# Design review: a minibinder for cytochrome c oxidase subunit VIb

Target, cytochrome c oxidase subunit VIb from leotiomyceta: MGLFSSSQTQTKPPQPEASKDGGFIAPDRTARAQCWEGRDAFFACLEKNGIIDSVREDKKAREQCAPELAQFEKTCASSWVTYFKKRRVMEYQRDLTIKKLSAQGVQGQP

Starting minibinder, 82 residues: DQEEAEKAWEEFEDYFDEVIEKLLEKNPPDGTDELLDKLEKILEDAEIEYILLVKKKSSPETFQELIRKFAKKLEEIVKEVD

In silico complex, binder last:
């Protein structure tokens, strides 16, 4: 059980060859973390400002959440930015629709 | 029945998220936009069918068939990245 002496196969992401010398984490992992953090910060700002669909309401999102959007766009490639924005809307609409359908059928009282 | 549908959908989303993470870790060069478009299309189609099956109050077996159908499509994407 020498987890200390092994190369930690379970704990952490893949390592580039240069990182074995005790460098922090691979640069691509750091860039990915920044992209996820930018996404989360932007979506939190959208929620605070009552914006559901930031693709349709792009102007409002840029006006209300400019710093967060700029960071999101800086840390994620544009196709990923568009993907996450669309997915957030799809998930919200799906969940809302399912809740409405479930409430009508799940009340359970015929 | 409704709970089983939601559980099956959550399992699909977890798998979809694993595919997304694999694609991000590979950080493929110029092909990423095309693969991401395919993934977006798969998710959009799956959600449309999922909502339709919920509206019809479809059986758990029908939900499992939907998940299996779209999981196969995701497997094809994973092979392209590998």
């Amino acid at each position: 059980m020498g987890l200390f002496s092994s190369s930690q196969t379970q704990t952490k992401p893949p390592q580039p060859e240069a990182s074995k010398d005790g460098g922090f984490i691979a640069p691509d992992r750091t860039a990915r973390a920044q992209c996820w953090e930018g996404r989360d910060a932007f979506f939190a700002c959208l929620e605070k400002n009552g914006i559901i669909d930031s693709v349709r309401e792009d102007k409002k999102a840029r006006e209300q959440c400019a710093p967060e959007l700029a960071q999101f766009e800086k840390t994620c490639a544009s196709s990923w930015v568009t993907y996450f924005k669309k997915r957030r809307v799809m998930e919200y609409q799906r969940d809302l629709t399912i809740k409405k359908l479930s409430a009508q059928g799940v009340q359970g009282q015929p | 029945d409704q709970e089983e549908a939601e559980k099956a959908w959550e399992e699909f989303e977890d798998y979809f998220d694993e595919v997304i993470e694999k694609l991000l870790e590979k950080n493929p060069p110029d092909g990423t936009d095309e693969l991401l478009d395919k993934l977006e299309k798969i998710l959009e189609d799956a959600e449309i069918e999922y909502i339709l099956l919920v509206k019809k109050k479809s059986s758990p077996e029908t939900f499992q068939e939907l998940i299996r159908k779209f999981a196969k499509k995701l497997e094809e994407i994973v092979k392209e990245v590998d």

The site on the target is helical. It runs from R32 and the aromatic W80 and Y83, through K86, R87, M90 and R94, to the nonpolar I98 and L101. The binder covers it with helices 1 and 2, using a mixture of acidic and hydrophobic side chains.

All structures and outcomes here come from calculation, and none from measurement. Each trial edits the working design, the best binder so far, and is judged against it.

## Trial 1: L36H and I51L

With L36H and I51L, both in helix 2, predicted affinity decreases. Binder L36 originally rests against target S79, W80 and Y83, and I51 against target R94. The variant cannot be placed reliably, so its contacts are unknown. A polar histidine may suit the aromatic patch poorly, but either edit could be responsible.

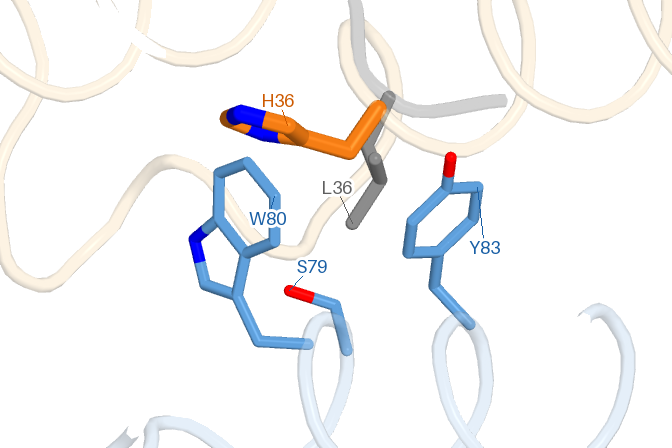
L36H overlaid on the earlier pose near target S79, W80 and Y83, with the old side chain gray, the new one orange and target residues blue. Each close-up shows one of several predicted models, with close polar atoms joined by dashes; the description keeps to bonds found in a majority of the models.

## Trial 2: E21T and Y50H

E21T in helix 1 and Y50H in helix 2 are disfavored by the calculation. Before the edits, E21 only grazes target R32, while Y50 lies against target R94 and I98. Histidine offers less nonpolar surface than tyrosine, a possible cost, though the variant has no dependable pose to confirm it.

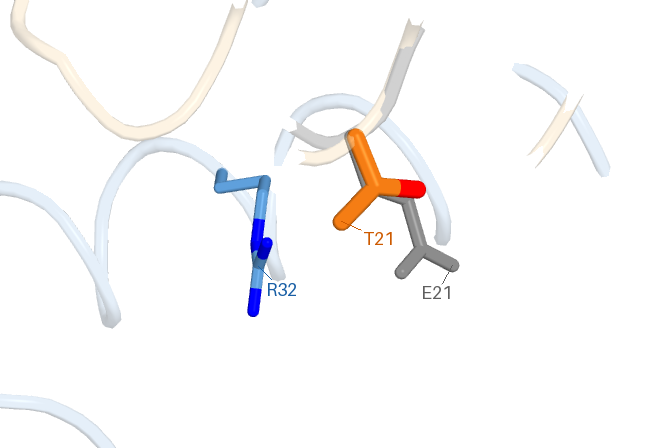
E21T beside target R32, overlaid on the earlier pose.

## Trial 3: I20E and E25D

I20E and E25D, both in helix 1, increase predicted affinity greatly. E20 keeps the isoleucine's contacts with target W80 and Y83, reaches F84, and adds a hydrogen bond to Y83 and a salt bridge with R87. D25 preserves the salt bridge with target R32, and binder L24 gains contact with target C35.

Glutamate plausibly fits because its methylenes can lie against the rings while its carboxylate finds polar partners. The contacts point to I20E, although neither edit is tested alone. Both enter the working design.

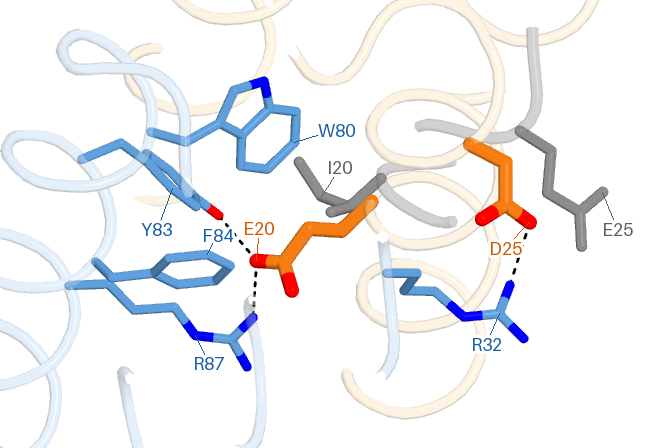
I20E and E25D with target R32, W80, Y83, F84 and R87.

## Trial 4: T32V and L43Y

The helix 2 edits T32V and L43Y are predicted to destabilize the complex severely. In the working design, T32 just brushes target W80, and L43 sits against target R87 and M90. No reliable placement emerges for the variant. Tyrosine may not fit the space that leucine fills, but that is an inference.

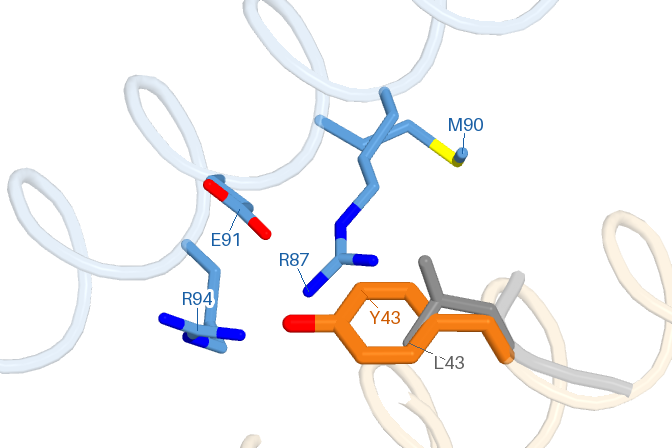
L43Y superposed on the earlier pose, with target R87, M90, E91 and R94.

## Trial 5: D25W and P29F

With D25W in helix 1 and P29F in the following loop, the design is far less likely to bind, by the model. W25 meets target R29 and R32 and makes a backbone hydrogen bond to R32, but the salt bridge is gone. F29 skims target A77 and S79, where proline had no lasting contact.

The pose shifts, and binder E21 and L24 lose their packing against target R32. New contacts, including a backbone hydrogen bond from binder N27 to target W80, apparently fail to compensate.

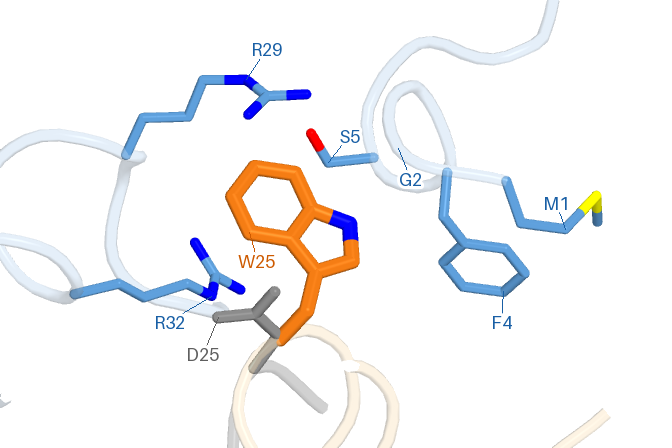
D25W with target M1, G2, F4, S5, R29 and R32, the old binder overlaid on the new pose.

## Trial 6: F16H and L43F

Predicted affinity decreases sharply with F16H in helix 1 and L43F in helix 2. Both original side chains lie against target R87, and L43 also meets target M90. The variant's pose is uncertain. As in trial 4, a ring at position 43 accompanies a large loss, although the smaller, more polar residue at 16 may contribute.

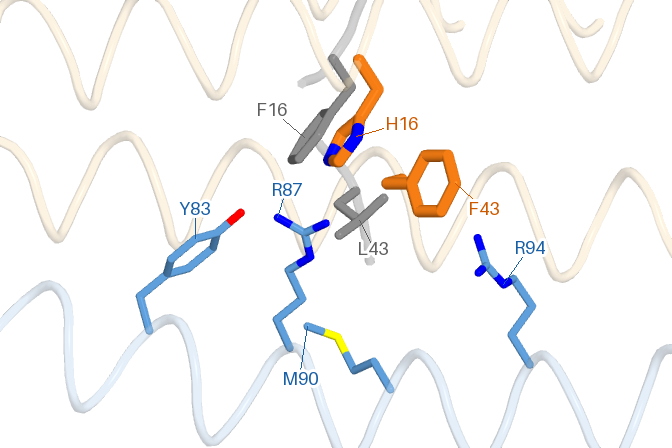
L43F and F16H with target Y83, R87, M90 and R94.

## Trial 7: L43I and K57F

The calculation disfavors L43I combined with the loop edit K57F. I43 keeps target M90 but loses R87, and F57 gives up the lysine's contact with target V106. Binder W9 and I51 also part from target R94 and T97, respectively. With the aromatic variants, this suggests that leucine's particular shape matters at 43, though each test includes a second edit.

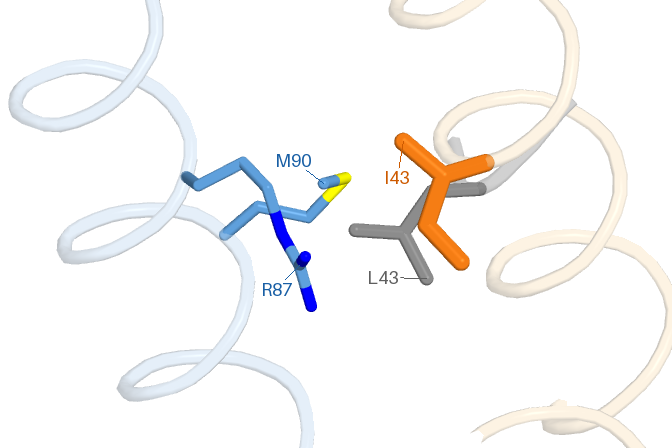
L43I beside target R87 and M90.

## Trial 8: E13D and E44D

E13D in helix 1 and E44D in helix 2 are predicted to destabilize the complex. Each keeps its charge but loses a methylene. Position 13 switches its salt bridge from target R94 to R87, while position 44 still meets target M90. Because binder D17 and E20 already pair with R87, the switch may waste a charge better spent on R94.

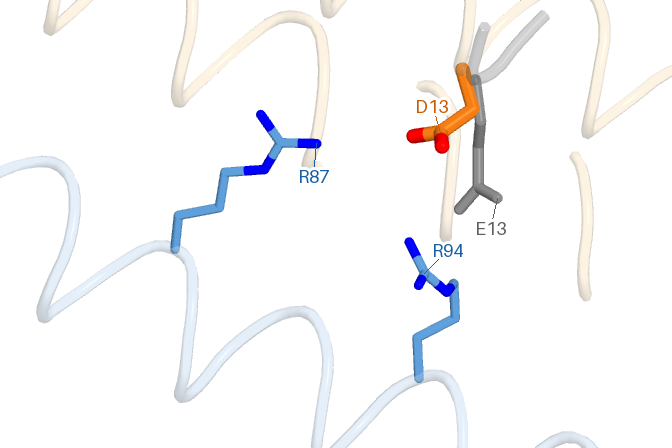
E13D with target R87 and R94.

## Trial 9: L24Q and E40A

L24Q in helix 1 and E40A in helix 2 make the design less likely to bind, by the model. Q24 stays against target R32 and W80 and hydrogen-bonds to W36, but loses the leucine's packing with C35 and W36. A40 still touches target Y83 but cannot form the salt bridge with K86. Binder D33 also loses its hydrogen bond to target S79. Lost nonpolar contact and lost polar pairing could both matter.

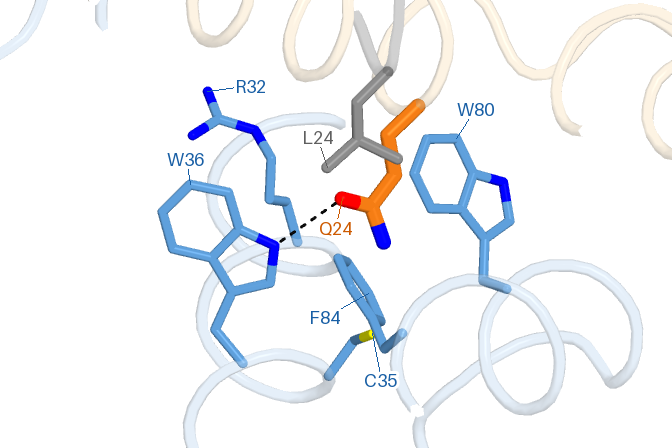
L24Q among target R32, C35, W36, W80 and F84.

## Trial 10: W9H and L24F

The helix 1 edits W9H and L24F are favored by the calculation. H9 stays against target R94 and adds a hydrogen bond to it. F24 retains target R32, C35, W36 and W80 and extends to A31, while binder L39 gains contact with target Y83.

The larger ring probably fills the tryptophan-lined pocket more completely, but the new hydrogen bond may also help. Both edits are carried into the working design.

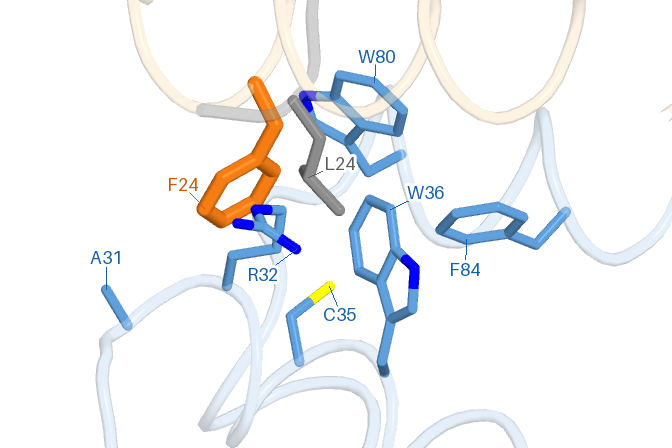
L24F among target A31, R32, C35, W36, W80 and F84.

## Trial 11: F24Y and G31K

F24Y and the loop edit G31K leave predicted affinity about the same. Y24 meets the same target residues as phenylalanine, so the pocket appears to tolerate a hydroxyl without rewarding it. Position 31 has no persistent target contact as glycine or lysine. Neither edit is kept.

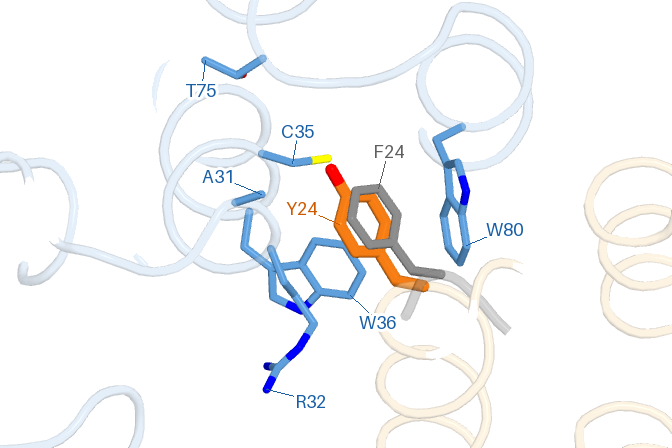
F24Y with target A31, R32, C35, W36, T75 and W80.

## Trial 12: I51V and S58A

The calculation is essentially indifferent to I51V in helix 2 and S58A in a loop. Valine maintains the isoleucine's contacts with target R94 and T97, suggesting that the extra carbon is dispensable. Position 58 engages the target in neither form. The working design is unchanged.

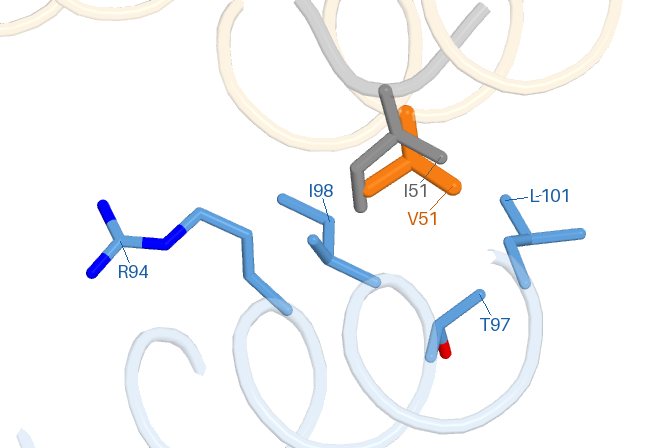
I51V near target R94, T97, I98 and L101.

## Trial 13: Q2L and F24L

Predicted affinity decreases with Q2L and F24L in helix 1. L2 makes fuller contact with target S102 than glutamine does, and binder N27 gains a hydrogen bond to target W80, but position 24 no longer reaches target A31. Since binder H9 remains, this reversal supports a role for the ring at 24, with the caveat that Q2L comes with it.

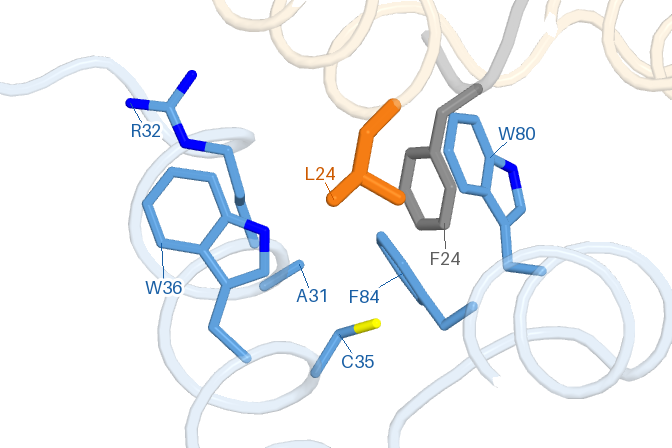
F24L among target A31, R32, C35, W36, W80 and F84.

## Trial 14: F16Y and V54L

With F16Y in helix 1 and V54L in helix 2, the design is about as likely to bind, by the model. Y16 remains against target R87 and adds a hydrogen bond to Y83, while L54 keeps the valine's contact with target I98. Binder E20 gains target F84 as binder L39 loses target Y83. These changes may offset one another, and the edits are not retained.

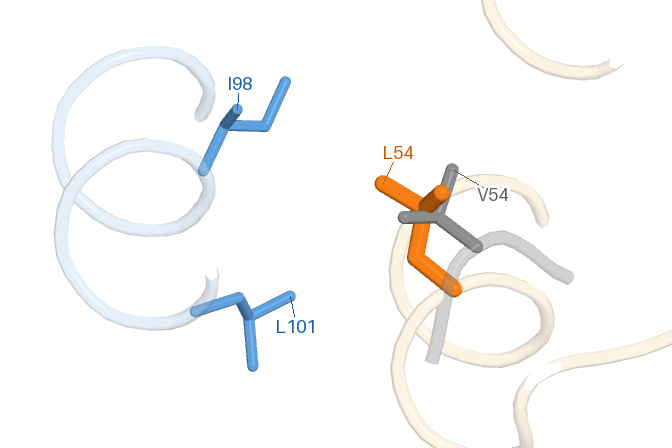
V54L beside target I98 and L101.

## Trial 15: E21A and N27Q

E21A in helix 1 and N27Q in the adjoining loop are predicted to leave the complex about as stable. A21 still touches target R32 but loses the salt bridge to it and the contact with W36. Position 27 has no regular partner before or after. The charge at 21 seems expendable, perhaps because binder D25 also pairs with R32. The working design stands.

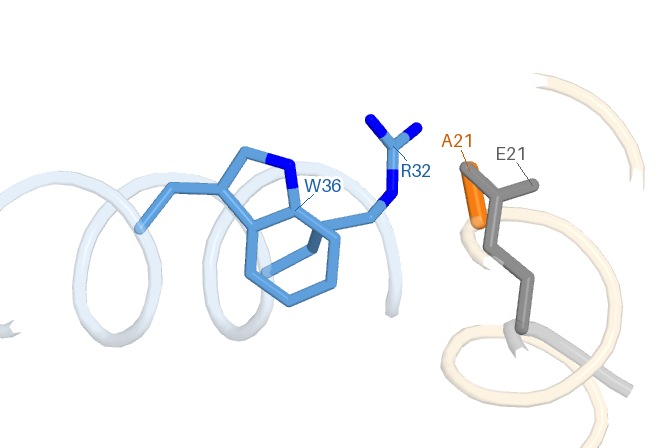
E21A with target R32 and W36.

## Trial 16: E6M and T32M

Predicted affinity holds roughly steady with E6M in helix 1 and T32M in helix 2. Position 6 has no sustained target contact either way. M32 settles against target W80, which threonine only brushes, but binder D33 loses its hydrogen bond to target S79. The exchange may be an even one, and neither edit is adopted.

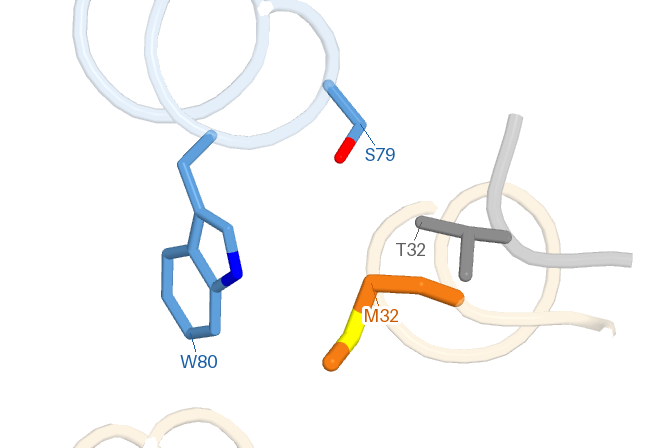
T32M beside target S79 and W80.

## Trial 17: E13Q and E47S

E13Q in helix 1 and E47S in helix 2 are neither favored nor disfavored by the calculation. Both salt bridges to target R94 disappear, leaving S47 against it and Q13 in marginal contact. Neutralizing position 13 also removes a like charge near target E91, which may balance the loss. The working design keeps both glutamates.

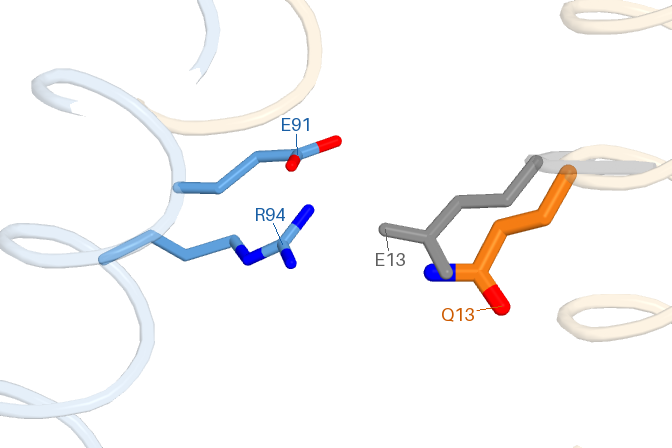
E13Q with target E91 and R94.

## Trial 18: Q2S and L39F

Q2S in helix 1 and L39F in helix 2 bring no clear change in predicted affinity. S2 drops a faint contact with target S102, and F39 lies against target Y83 as leucine does. Binder E20 gains contacts with target W36 and F84, and it is unclear why these bring no benefit. Neither edit is carried forward.

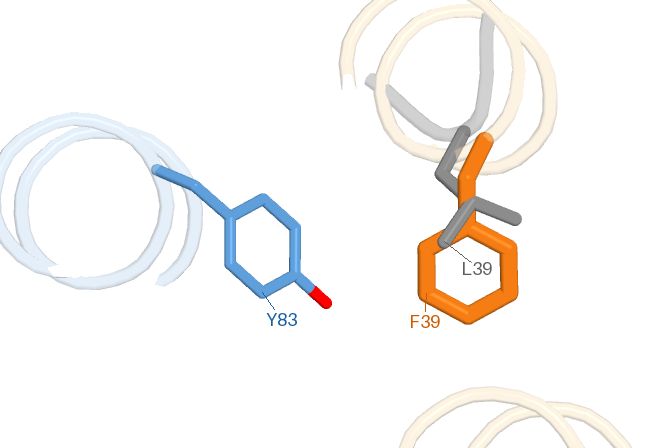
L39F beside target Y83.

## The final design

The best design is that of trial 10: DQEEAEKAHEEFEDYFDEVEEKLFDKNPPDGTDELLDKLEKILEDAEIEYILLVKKKSSPETFQELIRKFAKKLEEIVKEVD

It carries W9H, I20E, L24F and E25D. By the model, it is far more likely to bind than the starting design, and its interface is predicted with confidence.

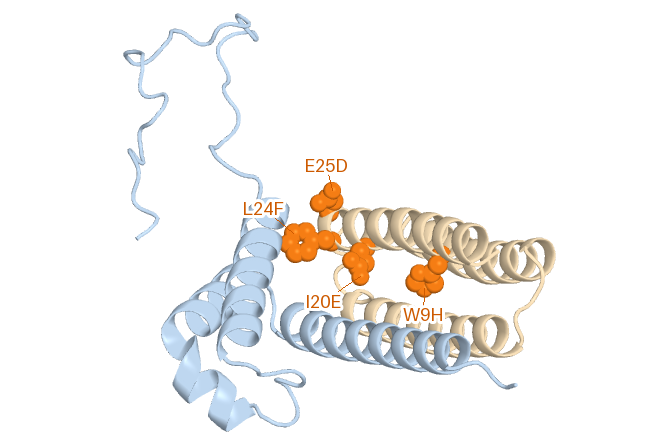
The final complex, with the target pale blue, the binder pale orange and the side chains changed by W9H, I20E, L24F and E25D as orange spheres.

## What this target wants from a binder

The predictions favor nonpolar packing against the target's aromatic residues, with acids placed to reach its basic ones. On helix 1, they favor glutamate at binder position 20, lying against target W80 while pairing with Y83 and R87. Position 24 does best as phenylalanine or tyrosine, in the pocket of target A31, R32, C35, W36 and W80. The favored designs also have acids at 17 and 25 for target R87 and R32, phenylalanine or tyrosine at 16, and histidine at 9 against target R94.

On helix 2, the predictions favor keeping L36 against target W80 and Y83, E40 paired with target K86, L43 against target R87 and M90, and Y50 against target R94 and I98. Binder positions 39, 51 and 54 accept the hydrophobic replacements tried, and the charges at 13, 21 and 47 appear optional.

The calculations argue against rings or isoleucine at 43, histidine at 16, 36 or 50, glutamine at 24, tryptophan at 25, alanine at 40 and aspartate at 13. Every edit is tested with a partner, so these single-position preferences remain inferences, best supported at 24 and 43, where several variants agree.